The target was CsgE, the curli production assembly/transport protein of Pseudomonas citronellolis.

Target sequence: MNPALALLLCLLLLTPASGRAGEEDELNGFIVDDTISHIGHDFYRFFSERLRDSSRLDFNLVVRERPSARWGSLVWVEFQQRVLYREFLAPNTAELKTVAYAAADRVAQAVVRQRLENLLQDTTDIERDEL

Starting nanobody, numbered sequentially along the chain: QVQLVETGGGLVQPGGSLRLSCTASGFTVKLNAMTWYRQAPGKQRELVAVIFPGDGKTNYTDSVRGRFTISRDNTKNMVYLQMNSLKPEDTAVYYCNVNSYDSWGQGTQVTVSS

A model of the two together, with the target as the first chain:
Amino acid sequence: MNPALALLLCLLLLTPASGRAGEEDELNGFIVDDTISHIGHDFYRFFSERLRDSSRLDFNLVVRERPSARWGSLVWVEFQQRVLYREFLAPNTAELKTVAYAAADRVAQAVVRQRLENLLQDTTDIERDEL
Amino acid sequence: QVQLVETGGGLVQPGGSLRLSCTASGFTVKLNAMTWYRQAPGKQRELVAVIFPGDGKTNYTDSVRGRFTISRDNTKNMVYLQMNSLKPEDTAVYYCNVNSYDSWGQGTQVTVSS
């Protein structure tokens, strides 16, 4: 094996992919936990885990909760003050991971749709203003 | 497209039973809270029963507890309301609702009368 090639491979292993990962982390948005109860915090943790694992989080979300004694906790997710997802949650944890993962997937798709709609509306507003 | 279709309403005598069905499409009933509401003439729509996402825990308004049972069939993507010991005050249009999509069926009429 060529010693220069071996040294180059070691240098490549030492060069951090973290430079690119660090830039992506700096561009990443965040998900605010504004939940109250144990089930709300558990939903937030699973939701956030899935969203960060399955998408480029370059937007901000807020997860909110209103506990209710009769009908369980109402949990919802806001993007730019618009509700993209809401659900009643019973105080149980057996299936919460599956529910929260599905919610994260839905919200990620809803953010893409909302951004496209905003872009199309901004184009229309520009044309209207120039009239 | 999210769609909900209720069936099974009809005319029944007091003390009788009906089973309402709700066929859901465009989403997975196991992953969403499914509810039955009812609206009697001249009254506001009221929540009757809920089946929660995941393990399917249930809850009911007090006036139907012990008489009505909400259930689902996750393989058929359907929700049911079994209504027993029906009373004239149960007369209403019954609606199936999926909370996370804020979507409703057209409703099915239940009439409890001699």

All structures were computed, and every change in binding described here is a prediction rather than a measurement.

## Step 1: S100R and D102N

Together, the CDR3 mutations S100R and D102N were predicted to weaken binding severely. In the starting nanobody, Ser100 hydrogen-bonded to the target's Arg106 through both backbone and side chain, and Asp102 formed a salt bridge with the target's Arg86. The mutant could not be placed reliably on the target. Adding a positive charge and removing a negative one beside these arginines probably made the loop less complementary, although neither mutation could be blamed individually. The starting sequence remained the working design.

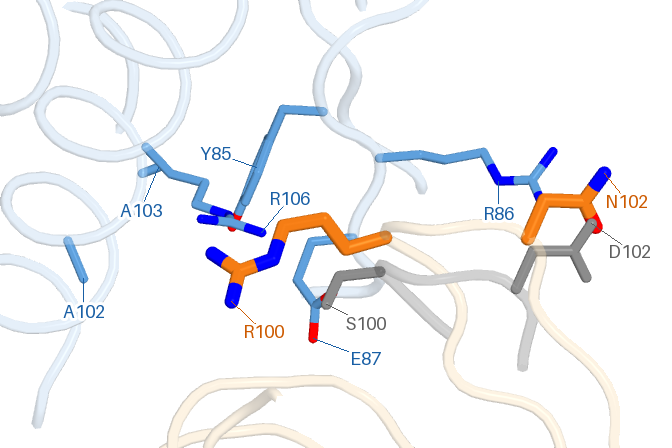
S100R and D102N near the target's Arg86, Glu87 and Arg106, with old side chains in gray, new ones in orange and target residues in blue. Throughout, dashed lines are the polar contacts of just the one model drawn; the text follows the consensus of the predictions, so the two can differ.

## Step 2: Y101W

Predicted affinity decreased with Y101W, also in CDR3. Tryptophan lay against the target's Arg106, as tyrosine had. Elsewhere, the binder's Asn99 lost its hydrogen bond to the target's Glu87, while the binder's Asn59 and Arg65 drew close to the target's Arg70, the latter bringing like charges together. The larger ring may have shifted the nanobody without adding a useful contact of its own. Tyr101 was retained.

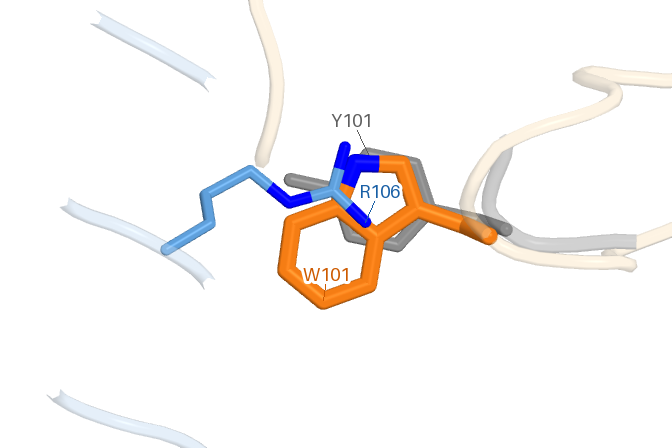
Y101W beside the target's Arg106.

## Step 3: N99P

N99P was computed to be favorable and entered the working design. This CDR3 asparagine had made a backbone hydrogen bond to the target's Arg86, hydrogen-bonded to Glu87 and rested against Phe88. Proline gave up the Glu87 bond but preserved the rest. The binder's Asn59 moved from the target's Trp71 toward Arg70, which the binder's Arg65 also approached, and its Lys57 lost contact with the target's Ala90.

These shifts did not account for the gain. Because proline restricts the backbone, it may have held the loop in a shape suited to the target strand, while offering a nonpolar ring to Phe88.

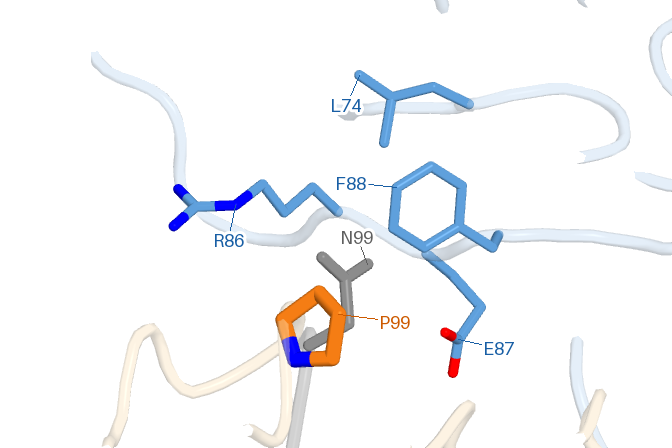
N99P with the target's Leu74, Arg86, Glu87 and Phe88.

## Step 4: G56D

The CDR2 mutation G56D brought a predicted loss and was discarded. Neither glycine nor aspartate made a consistent contact with the target, but nearby binder residues were affected: Pro53 separated from the target's Val99, and Lys57 lost a hydrogen bond that it made in the working design to the backbone of the target's Asn92. Glycine tolerates backbone angles that other residues disfavor, so it may have supported the turn that positioned these neighbors.

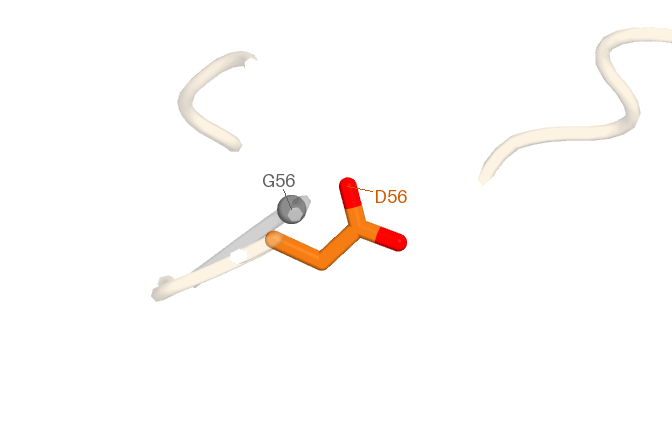
G56D, with the old binder superimposed on the new pose and no target residue near enough to be drawn.

## Step 5: K30I

With K30I in CDR1, the nanobody was predicted to bind far worse. Lys30 had formed a salt bridge with Glu95 in a target loop, whereas isoleucine found no stable partner. The bond from the binder's Lys57 to the target's Asn92 backbone also disappeared. A short hydrocarbon side chain has neither the reach nor the charge of lysine, and the size of the loss suggested that this ion pair helped anchor the nanobody. Lys30 stayed.

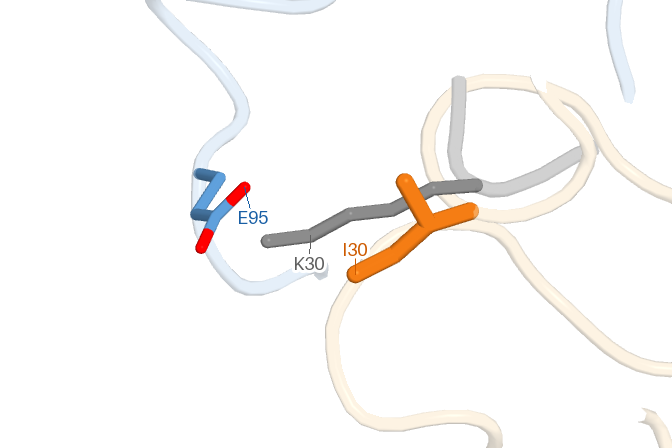
K30I and the target's Glu95.

## Step 6: N32G

N32G, also in CDR1, was computed to be strongly unfavorable and was not kept. Asn32 had hydrogen-bonded to Arg106 on the target helix, while glycine only grazed the target's Glu87. Removing the side chain probably left this charged patch without a polar partner, and it may also have loosened the binder loop.

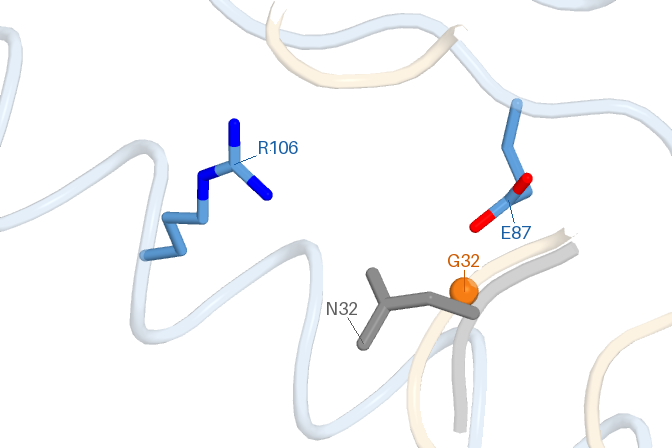
N32G with the target's Glu87 and Arg106.

## Step 7: K57L and D102R

Combining K57L in CDR2 with D102R in CDR3 produced a large predicted loss, and the nanobody adopted a different pose. Lys57 had bonded to the target's Asn92 backbone, but leucine merely brushed the target's Arg113. Asp102 had paired with the target's Arg86, whereas arginine lay against the target's Arg56 and formed a salt bridge with its Asp58. Reversing the charge opposite Arg86 could have destabilized the original arrangement, but that effect could not be separated from the removal of the lysine. Both mutations were dropped.

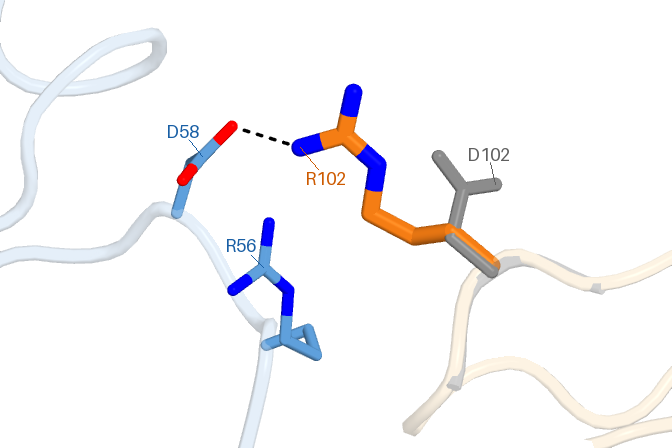
D102R with the target's Arg56 and Asp58, the old binder being superimposed on the new pose.

## Step 8: K57D

K57D left predicted affinity essentially unchanged. The pose again differed, and the hydrogen bond from lysine to the target's Asn92 backbone gave way to a salt bridge between aspartate and the target's Arg113. The similar outcome therefore described another binding arrangement, and it did not show that the two charges were interchangeable in the original one. The working design kept Lys57.

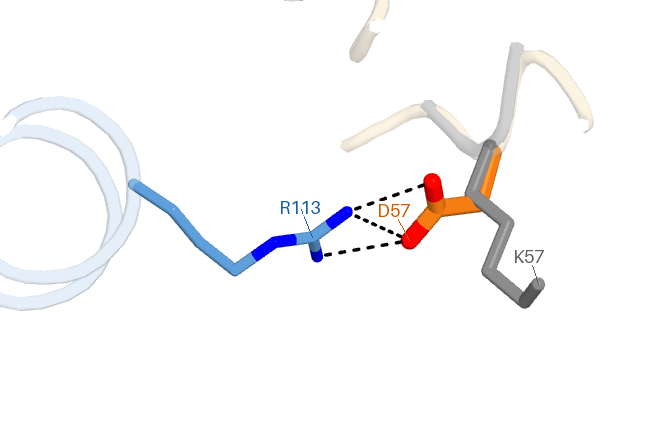
K57D and the target's Arg113, with the old binder superimposed on the new pose.

## Step 9: N32H and F52Y

The pair N32H and F52Y was predicted to strengthen binding, and both were carried forward. In CDR1, histidine hydrogen-bonded to the target's Glu87, whereas asparagine had bonded to Arg106. In CDR2, Phe52 had covered the target's Trp71, Gly72, Phe88, Leu89 and Ala90. Tyrosine preserved most of this packing and added a hydrogen bond to the Trp71 backbone, as its hydroxyl allows without sacrificing the aromatic ring.

Other binder residues also adjusted: Leu31 reached the target's Ala102, Ser100 bonded to the Arg86 backbone, and Asn59 shifted its packing from Arg70 back to Trp71. Either mutation, or both, could have supplied the gain.

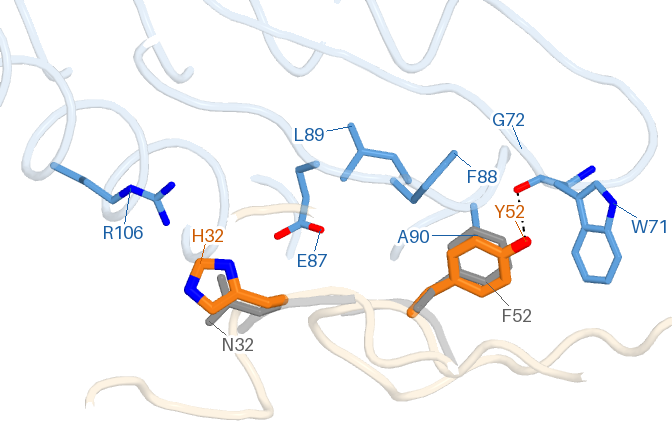
F52Y and N32H among the target's Trp71, Gly72, Glu87, Phe88, Leu89, Ala90 and Arg106.

## Step 10: V50R

Predicted affinity increased with V50R, which joined the working design. Valine at this CDR2 position had touched only the target's Trp71. Arginine maintained that contact, extended to Phe88 and hydrogen-bonded to the Trp71 backbone. Its long chain and flat guanidinium group are well suited to lying against aromatic rings while donating hydrogen bonds. This probably outweighed the contacts lost between the binder's Ala33 and Phe88 and between its Thr61 and Trp71.

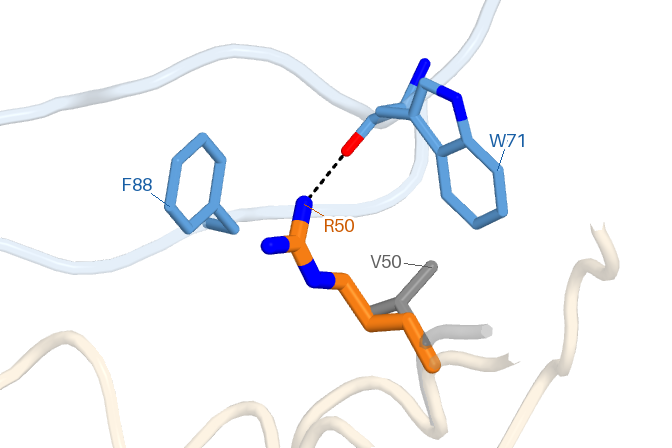
V50R beside the target's Trp71 and Phe88.

## Step 11: Y52R

Y52R was predicted to weaken binding greatly and was rejected. Tyr52 had bonded to the target's Trp71 backbone and packed against Trp71, Gly72 and the stretch from Phe88 to Ala90. With arginine, no dependable pose emerged. This largely nonpolar site had accommodated both phenylalanine and tyrosine, suggesting that it needed a rigid aromatic ring. A second positive charge near the binder's Arg50 may also have been costly.

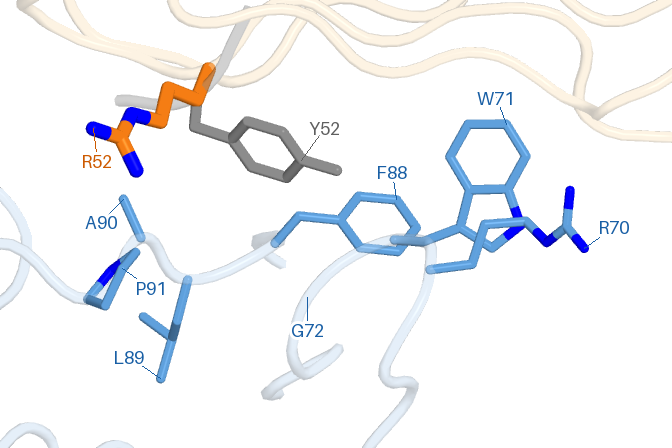
Y52R with the target's Arg70, Trp71, Gly72 and Phe88 through Pro91.

## Step 12: H32T

H32T made no appreciable difference to predicted binding, so His32 remained. Threonine reproduced the hydrogen bond to the target's Glu87, and the binder's Leu31 gained contact with the target's Thr98. Considered alongside asparagine and glycine, this suggested that position 32 needed a side chain able to hydrogen-bond to Glu87 or Arg106, with some freedom of shape.

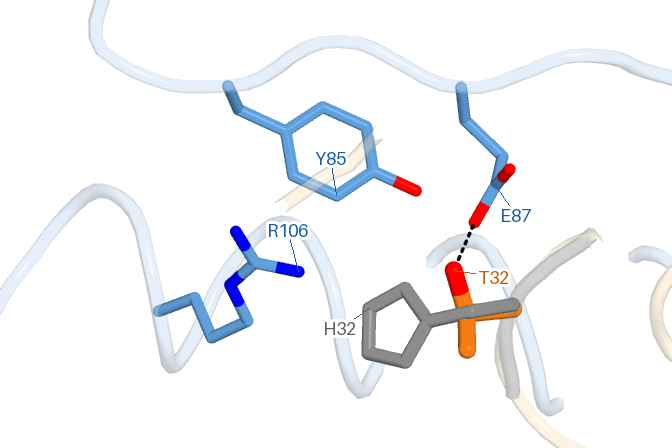
H32T with the target's Tyr85, Glu87 and Arg106.

## Step 13: A33I

A large predicted loss followed A33I in CDR1, and the mutation was set aside. Ala33 had hydrogen-bonded through its backbone to the target's Glu87, but the isoleucine variant could not be positioned with confidence. A backbone bond requires the chains to approach closely, and a bulky, branched side chain probably obstructed that approach near Glu87 and Phe88.

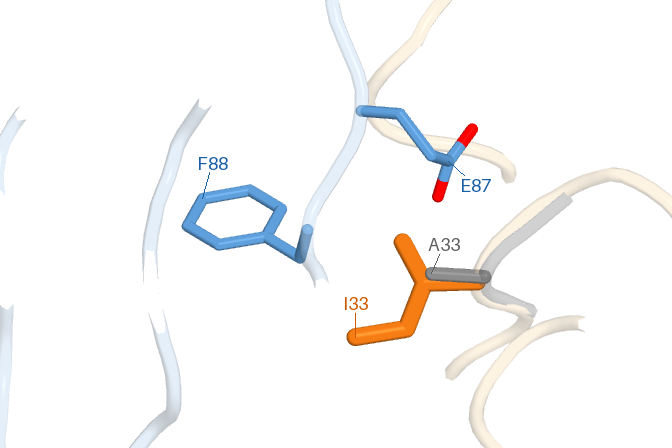
A33I next to the target's Glu87 and Phe88.

## Step 14: R50V and K57R

The nanobody carrying R50V and K57R was predicted to bind worse, and neither CDR2 mutation was adopted. Valine still touched the target's Trp71, as the binder's Thr61 now did again, but it lacked the backbone hydrogen bond and Phe88 contact of Arg50. Arg57 behaved like lysine, lying against the target's Ala90 and Asn92 and bonding to the Asn92 backbone. Since V50R alone had been computed to be favorable, its reversal was the likelier cause, although K57R was not tested separately.

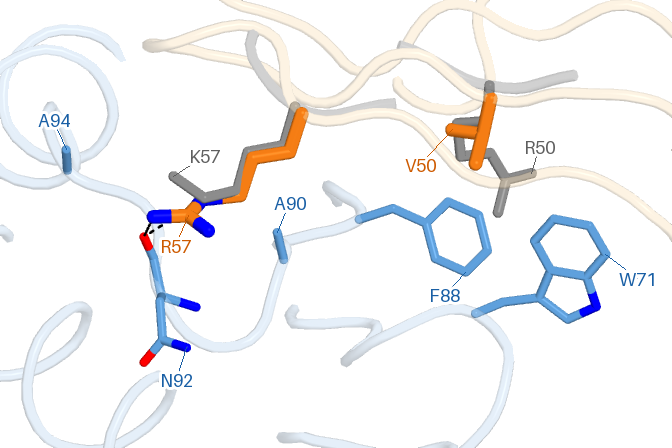
K57R and R50V with the target's Trp71, Phe88, Ala90, Asn92 and Ala94.

## Step 15: Y101G

Y101G was computed to be roughly neutral, and Tyr101 was kept. Tyrosine had packed against and hydrogen-bonded to the target's Arg106, whereas glycine made only marginal contact with Arg86. The binder's Ser100 also lost its bonds to Arg106. In exchange, the binder's His32, Ala33 and Pro99 gained packing against the target's Arg106, Phe88 and Glu87, respectively. This resettling may have offset the missing ring, so position 101 appeared more tolerant of lost bulk than of the added bulk of tryptophan.

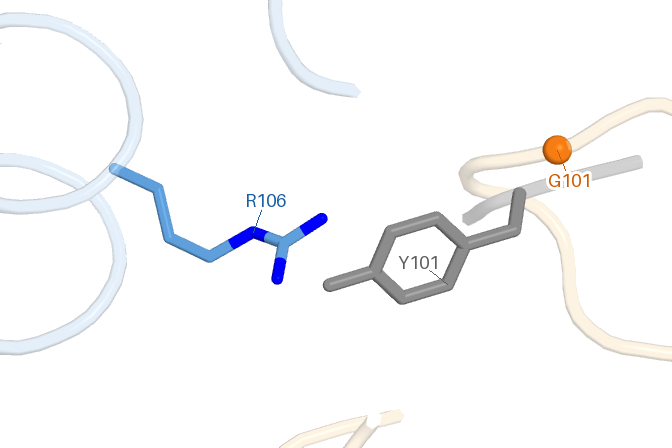
Y101G and the target's Arg106.

## The final design and the preferences of CsgE

The best design overall carried N32H, V50R, F52Y and N99P. It was predicted to bind far better than the starting nanobody, and its interface was modelled with confidence.

Final sequence: QVQLVETGGGLVQPGGSLRLSCTASGFTVKLHAMTWYRQAPGKQRELVARIYPGDGKTNYTDSVRGRFTISRDNTKNMVYLQMNSLKPEDTAVYYCNVPSYDSWGQGTQVTVSS

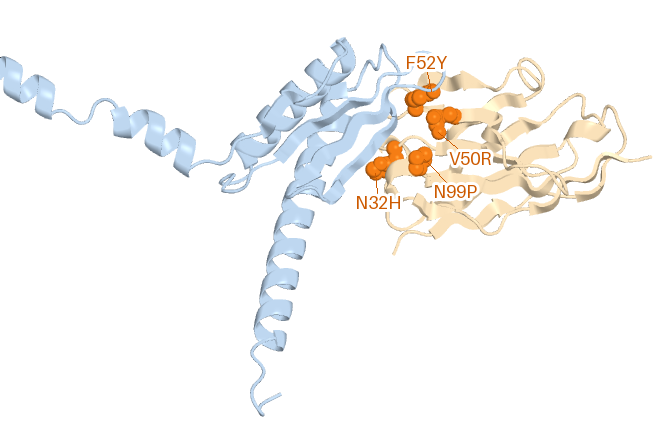
The final complex, with the target in pale blue, the binder in pale orange and side chains that differ from the start as orange spheres.

The predictions favored a binder that covered the target's Trp71 and Phe88 while hydrogen-bonding to the adjacent backbone. An aromatic residue at binder position 52 and arginine at 50 served this patch. Along the target strand from Arg86 to Phe88, the preferred binder residues were a small alanine at 33, proline at 99 and a hydrogen-bonding side chain, such as histidine or threonine, at 32.

Around this core, the favored designs matched the target's charges, with Lys30 opposite Glu95, Asp102 opposite Arg86 and the unvaried Asp62 opposite Arg70. Only the first of these pairings was tested alone. Lysine or arginine at binder position 57 reached the target's Asn92 backbone, and glycine at 56 appeared to support that loop.

The predictions argued against bulk at 33, tryptophan at 101, arginine at 52, aspartate at 56, and removal of the charge at 30 or the side chain at 32. Less certainly, because the evidence came from paired mutations, they also disfavored making CDR3 more positive where it faced the target's Arg86 and Arg106.